# Single-residue edits to a nanobody designed against UreF

The target was the urease accessory protein UreF from *Staphylococcus aureus*.

Target sequence: ETYMQRNVIHDEQTFIAWLKMFLTEQLTYSDGLAMRLVYDALENNDAQKVLKIDKLLFVQNLPKETRVGAKQMGTRMVKLALELYDSEWITWYHQQMKEKHAKLNPAICFTMLGHHLGVDIETIIDYYLYQNVS

Starting nanobody, numbered sequentially rather than by an antibody scheme: QVQLVESGGGLVQAGGSLRLSCVVSGSLSSVIAAGWYRQAPGKQRELVAAIFSSGGTSYVDSVKGRFTISKDNAKKTVYLQMNSLKPEDTADYFCNLIFSSKGEGSVWGQGTQVTVSS

This is the structural model for those sequences.
Amino acid sequence: ETYMQRNVIHDEQTFIAWLKMFLTEQLTYSDGLAMRLVYDALENNDAQKVLKIDKLLFVQNLPKETRVGAKQMGTRMVKLALELYDSEWITWYHQQMKEKHAKLNPAICFTMLGHHLGVDIETIIDYYLYQNVS
Amino acid sequence: QVQLVESGGGLVQAGGSLRLSCVVSGSLSSVIAAGWYRQAPGKQRELVAAIFSSGGTSYVDSVKGRFTISKDNAKKTVYLQMNSLKPEDTADYFCNLIFSSKGEGSVWGQGTQVTVSS
Repeated sequence: ETYMQRNVIHDEQTFIAWLKMFLTEQLTYSDGLAMRLVYDALENNDAQKVLKIDKLLFVQNLPKETRVGAKQMGTRMVKLALELYDSEWITWYHQQMKEKHAKLNPAICFTMLGHHLGVDIETIIDYYLYQNVS
Repeated sequence: QVQLVESGGGLVQAGGSLRLSCVVSGSLSSVIAAGWYRQAPGKQRELVAAIFSSGGTSYVDSVKGRFTISKDNAKKTVYLQMNSLKPEDTADYFCNLIFSSKGEGSVWGQGTQVTVSS
């Protein structure tokens, strides 16, 4: 059940609380699903599916500022990861951004990093979503 | 300096086959992936097929089952076998190498034209 179903939303304070919870749940679900799909694509060497998911995540972001922020964070993650690790997937994905075939999404980058390090997908998702909520 | 030379393009009837070759001059030691891209007039260049140094391959949906990317490290050559060609496969085809993060990023060939007539 939602706050709206129980008539909890009746002033500005409760409306803002509801909105934050709604947006957090929607973002959590969308990113988690996308990360699972990316991980499966990496397991199957499906580079084209990675590019499809990259485009999907880019067009599904709500405001323009969110899309710019996601690209900036993804770029920062790729730079750090490549200084520390020699990942074929992250190198490839970064080059796709340079060639304008990808927008470079932080959820994708984080999934590639966790996959390179041998971390299971559920742990990757839990850690990523925890960082973004806090 | 790494340079790429594509060959094998041409005019072919629908249903026919072509094999594109991409000969690499220079060192392959830092290459992490090779790919074939295509660009039709007025469209953006798109990835058609990729092969990673680890051996993994990937294809755009429209060519799956018809095109095969492969490599021969001894000959420093990347191939694209194109079977069951369709008019919509008409494009300039470009070979690309991607290097490790410490390398020069990527290198492109000049392209080879494929025209598929109906």

All structures and outcomes below were computed, not measured, and real binding may differ.

## Phe52 to Leu

Binder Phe52, in CDR2, lay against target Trp89 and Trp92. With leucine in its place, the variant ranked far worse than the current lead, at this point the starting design, and could not be placed reliably on UreF. Leucine is hydrophobic too, but probably lacked the broad, flat face that suits two tryptophans.

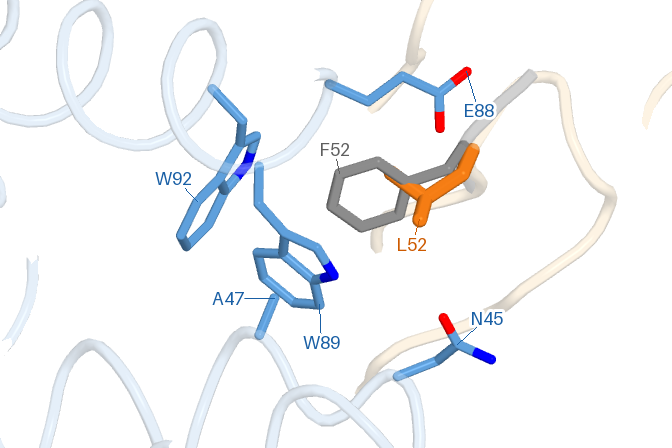
Phe52 to Leu, laid onto the earlier pose, with the old side chain in gray, the new one in orange and target residues, including Trp89 and Trp92, in blue. Each close-up shows one of several predicted models, with close polar atoms joined by dashes; the description keeps to bonds found in a majority of the models.

## Ser106 to Tyr

In CDR3, binder Ser106 rested on target Gln95 and hydrogen-bonded to both it and Glu99. Changing it to tyrosine was predicted to be strongly deleterious. No credible binding mode emerged, perhaps because the ring carried the hydroxyl too far out to keep serine's hydrogen bonds.

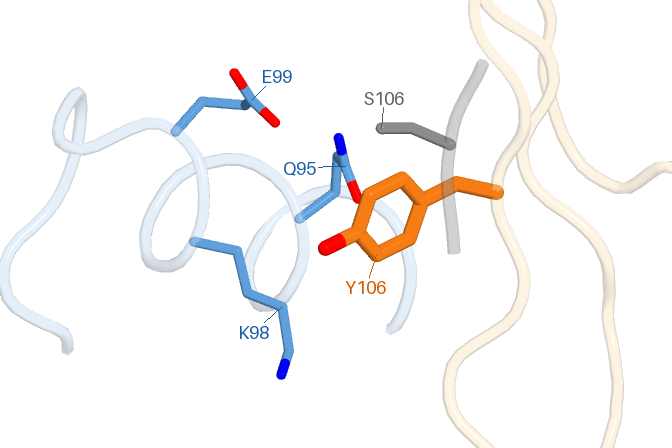
Ser106 to Tyr beside target Gln95, Lys98 and Glu99.

## Ile32 to Val

Binder Ile32, a CDR1 residue touching target Glu88, Thr91 and Trp92, was shortened to valine. The edit was predicted to be neutral and was not kept. Valine still reached Glu88 and Thr91 but not Trp92, suggesting that this particular tryptophan contact was dispensable.

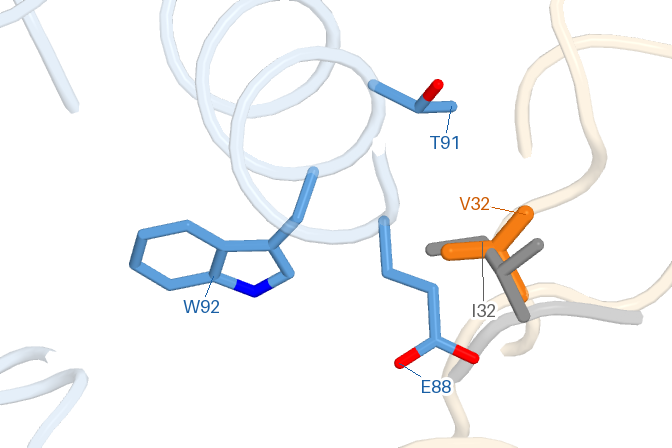
Ile32 to Val with target Glu88, Thr91 and Trp92.

## Ile32 to Leu

The same isoleucine, seated against target Glu88, Thr91 and Trp92, was next exchanged for leucine. This variant underperformed badly in silico, and its position on the target was uncertain. Isoleucine and valine both branch at the beta carbon, whereas leucine branches farther out, so shape probably mattered more than size.

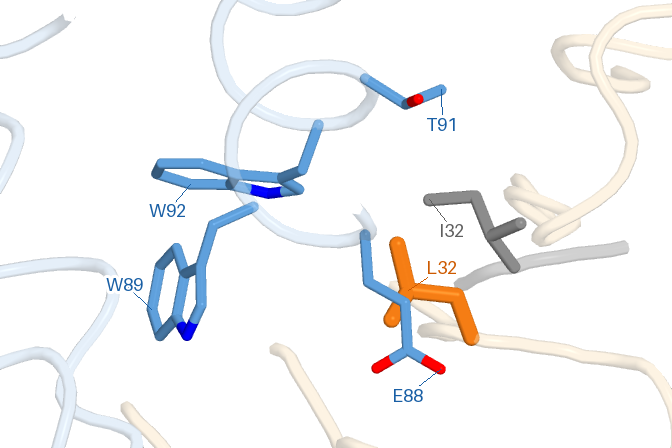
Ile32 to Leu among target Glu88, Trp89, Thr91 and Trp92.

## Ile98 to Pro

Proline replaced binder Ile98, which leaned on target Gln95 from CDR3. The edit was expected to hurt severely, and the modelled complex was unreliable. Proline restricts the backbone and has no amide hydrogen, so it may have distorted the base of the loop.

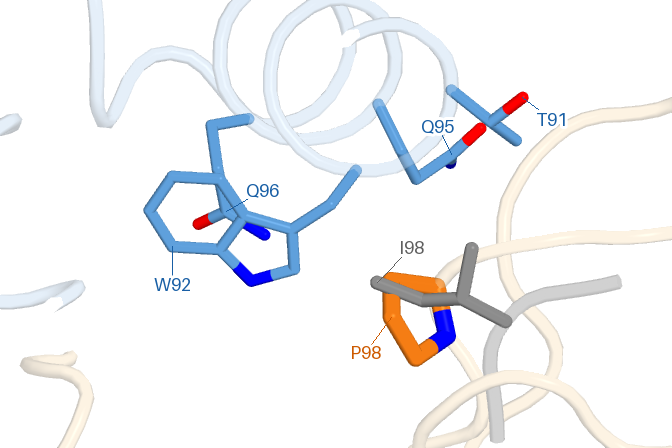
Ile98 to Pro, superimposed on the earlier pose, near target Trp92, Gln95 and Gln96.

## Phe99 to Tyr

Binder Phe99, in CDR3, only grazed target Thr91. A tyrosine here ranked level with the current lead and was not adopted. It remained just as peripheral, which likely left the added hydroxyl little to do. Elsewhere, binder Leu47 gained a contact with target Gln48, while binder Ser106 lost its hydrogen bond to target Gln95.

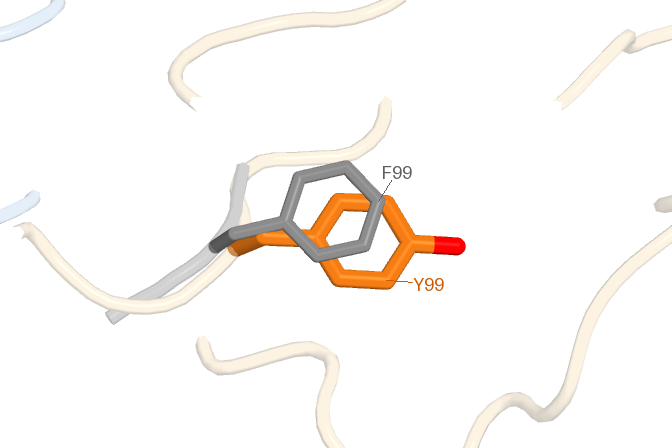
Phe99 to Tyr, with no target residue close enough to be drawn.

## Phe52 to His

The CDR2 phenylalanine that met target Trp89 and Trp92 was changed to histidine. The variant fell far below the current lead in the ranking and yielded no trustworthy complex. An aromatic ring alone was apparently insufficient, possibly because histidine's is smaller and more polar.

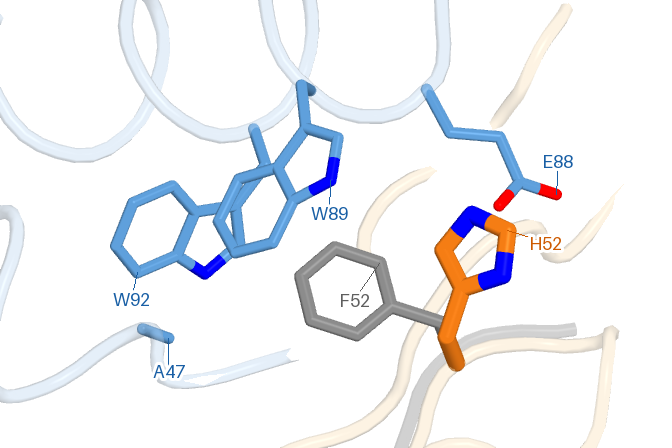
Phe52 to His, overlaid on the earlier pose, beside target Trp89 and Trp92.

## Ile98 to Val

Binder Ile98, in contact with target Gln95, was trimmed to valine. The ranking hardly moved, and the current lead stayed. Valine touched target Trp92 as well as Gln95, and binder Leu47 came against target Gln48. Unlike proline, valine preserves beta branching and an ordinary backbone, which may explain the tolerance.

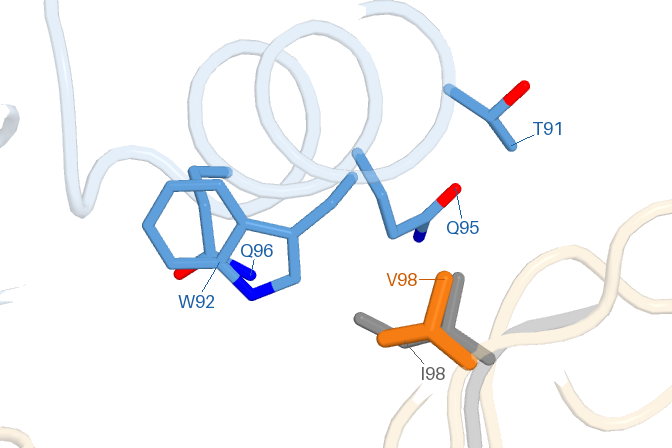
Ile98 to Val with target Thr91, Trp92, Gln95 and Gln96.

## Phe52 to Ser

Serine was substituted for binder Phe52, the partner of target Trp89 and Trp92. The prediction was strongly deleterious, with no dependable placement of the nanobody. So small and polar a side chain presumably left the tryptophans uncovered.

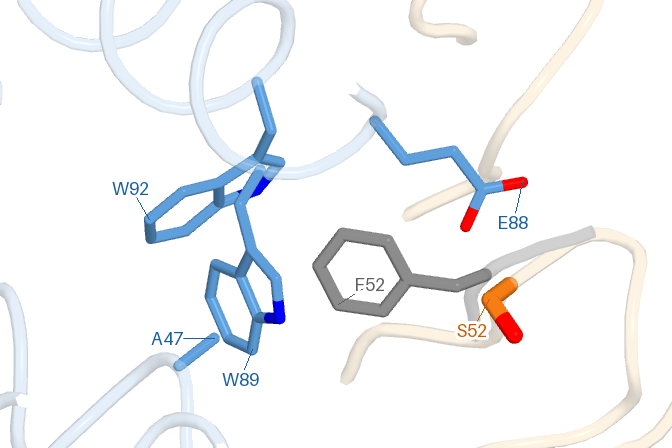
Phe52 to Ser, laid onto the earlier pose, near target Glu88, Trp89 and Trp92.

## Phe52 to Lys

Another variant put lysine where binder Phe52 had contacted target Trp89 and Trp92. It underperformed by a wide margin in silico and lacked a convincing orientation. Although target Glu88 lay nearby, a flexible, charged chain seemed no substitute for the ring. Together, the replacements at this position pointed to a need for a large, nonpolar aromatic surface.

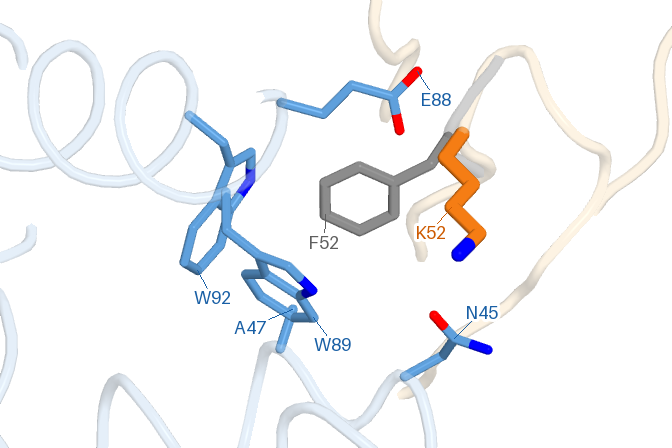
Phe52 to Lys, superimposed on the earlier pose, with target Glu88, Trp89 and Trp92.

## Ser53 to Arg

Binder Ser53, which hydrogen-bonded to target Glu88 from CDR2, became arginine. The variant ranked better and became the current lead. Arg53 traded that hydrogen bond for a salt bridge with Asp86, in a loop of the target. Its length and positive charge probably suited this acidic patch, reaching a carboxylate that serine could not.

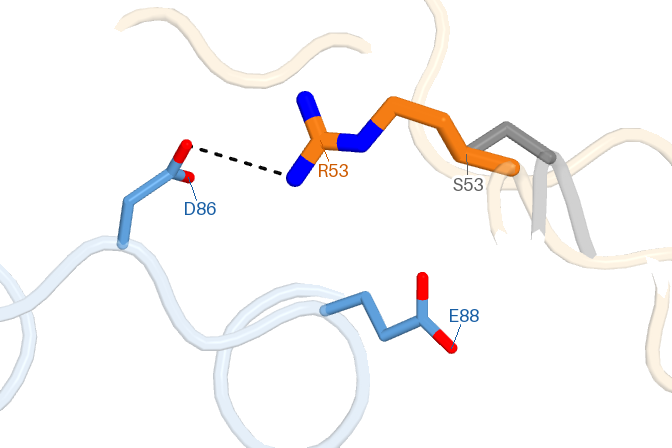
Ser53 to Arg beside target Asp86 and Glu88.

## Ser58 to Asp

In the current lead, CDR2 residue Ser58 sat against target Ala47 and hydrogen-bonded to the target backbone at Asn45 and Ala47. An aspartate here was expected to hurt greatly and was not retained. No reliable arrangement of the complex was found. Charged aspartate cannot donate a side-chain hydrogen bond as serine does, and it may have been repelled by backbone carbonyls or by target Asp46.

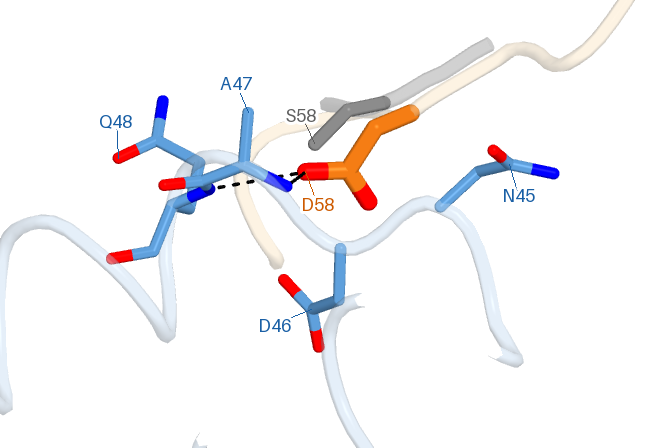
Ser58 to Asp next to target Asn45, Asp46, Ala47 and Gln48.

## Ser106 to Tyr, revisited

Tyrosine again replaced binder Ser106, now with Arg53 present, where the serine still hydrogen-bonded to target Gln95 and Glu99. The variant ranked worse than the current lead. This time its contacts could be read: the ring lay against target Gln95 and Lys98, and the hydrogen bonds were gone. The added packing apparently did not make up for the close polar fit of a small residue.

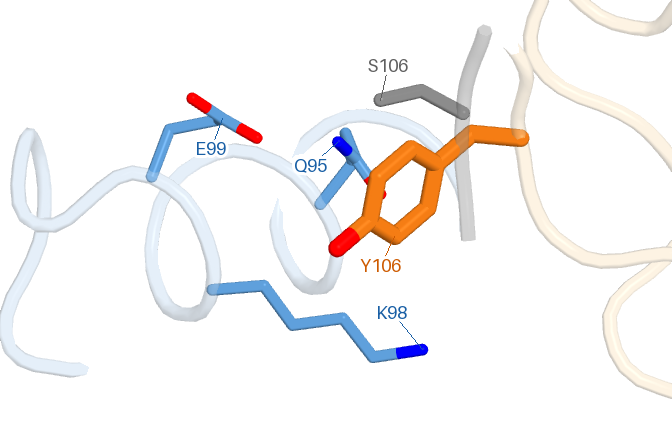
Ser106 to Tyr with target Gln95, Lys98 and Glu99.

## Ile32 to Val, revisited

Binder Ile32, still touching target Glu88, Thr91 and Trp92, was changed to valine in the design carrying Arg53. This variant outperformed the current lead in silico and replaced it. As before, valine contacted only Glu88 and Thr91. Elsewhere, binder Arg53 gained a backbone hydrogen bond to target Glu88, and binder Arg45 lost its backbone hydrogen bond to target His101. The smaller side chain may have let CDR2 settle against the acidic patch. Since the same edit had been neutral with Ser53, its predicted benefit appeared to depend on the arginine.

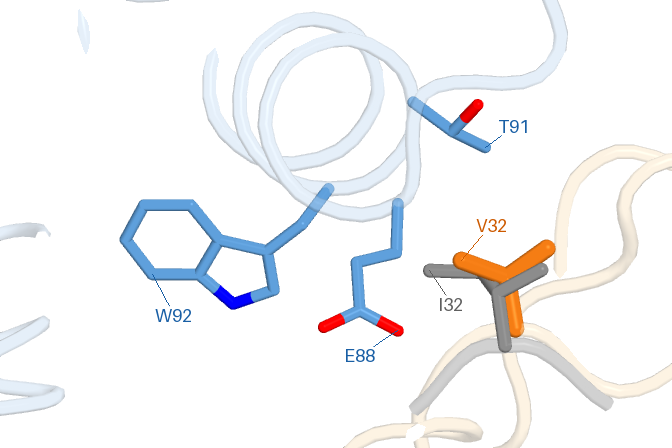
Ile32 to Val near target Glu88, Thr91 and Trp92.

## Thr57 to Ile

Isoleucine replaced binder Thr57, a CDR2 residue in only glancing contact with target Asn45. The edit was predicted to be beneficial and was carried forward. Ile57 made equally little contact with Asn45, so the contacts did not explain the gain.

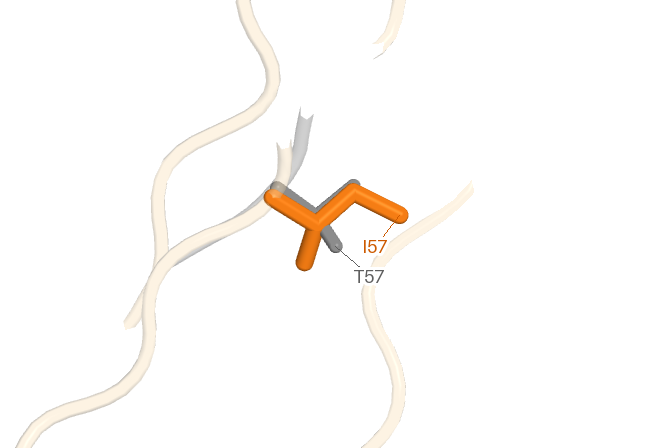
Thr57 to Ile, with no target residue near enough to show.

## The design with Ile32 to Val, Ser53 to Arg and Thr57 to Ile

The best design overall combined these three edits. It ranked far better than the starting nanobody, although its interface was predicted with only moderate confidence.

Final sequence: QVQLVESGGGLVQAGGSLRLSCVVSGSLSSVVAAGWYRQAPGKQRELVAAIFRSGGISYVDSVKGRFTISKDNAKKTVYLQMNSLKPEDTADYFCNLIFSSKGEGSVWGQGTQVTVSS

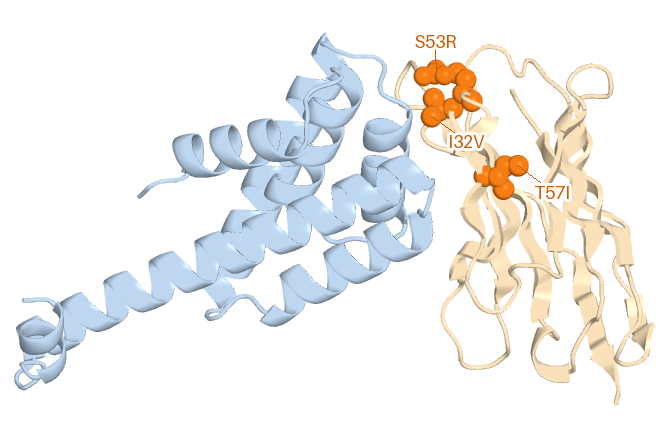
The whole final complex, with the target in pale blue, the binder in pale orange and the side chains of binder Val32, Arg53 and Ile57 as orange spheres.

## What the predictions favored against UreF

The predictions favored phenylalanine at binder position 52, covering target Trp89 and Trp92. Leucine, histidine, serine and lysine all ranked far worse there. Binder positions 32 and 98, which lay on the same helical stretch of the target, suited beta-branched hydrophobic residues. Valine was preferred at 32 once Arg53 was present, and either isoleucine or valine served at 98. Leucine at 32 and proline at 98 were choices to avoid.

Around this core, the predictions favored a long, positive side chain at binder position 53, where arginine paired with target Asp86. Small hydroxyl-bearing residues fitted at 58, against the target backbone, and at 106, against target Gln95. Aspartate at 58 and tyrosine at 106 were both expected to hurt. Isoleucine was preferred to threonine at 57, for no evident structural reason.

The final model also paired binder Ser54 with target Glu88. From the binder's framework, Tyr37 met target Gln96 and His101, and the Arg45 backbone again reached His101, while Val60, Asp61 and Trp108 engaged target Gln48, Lys52 and Glu99, respectively. These positions helped carry the predicted interface, but none was edited, so their side-chain preferences remained untested.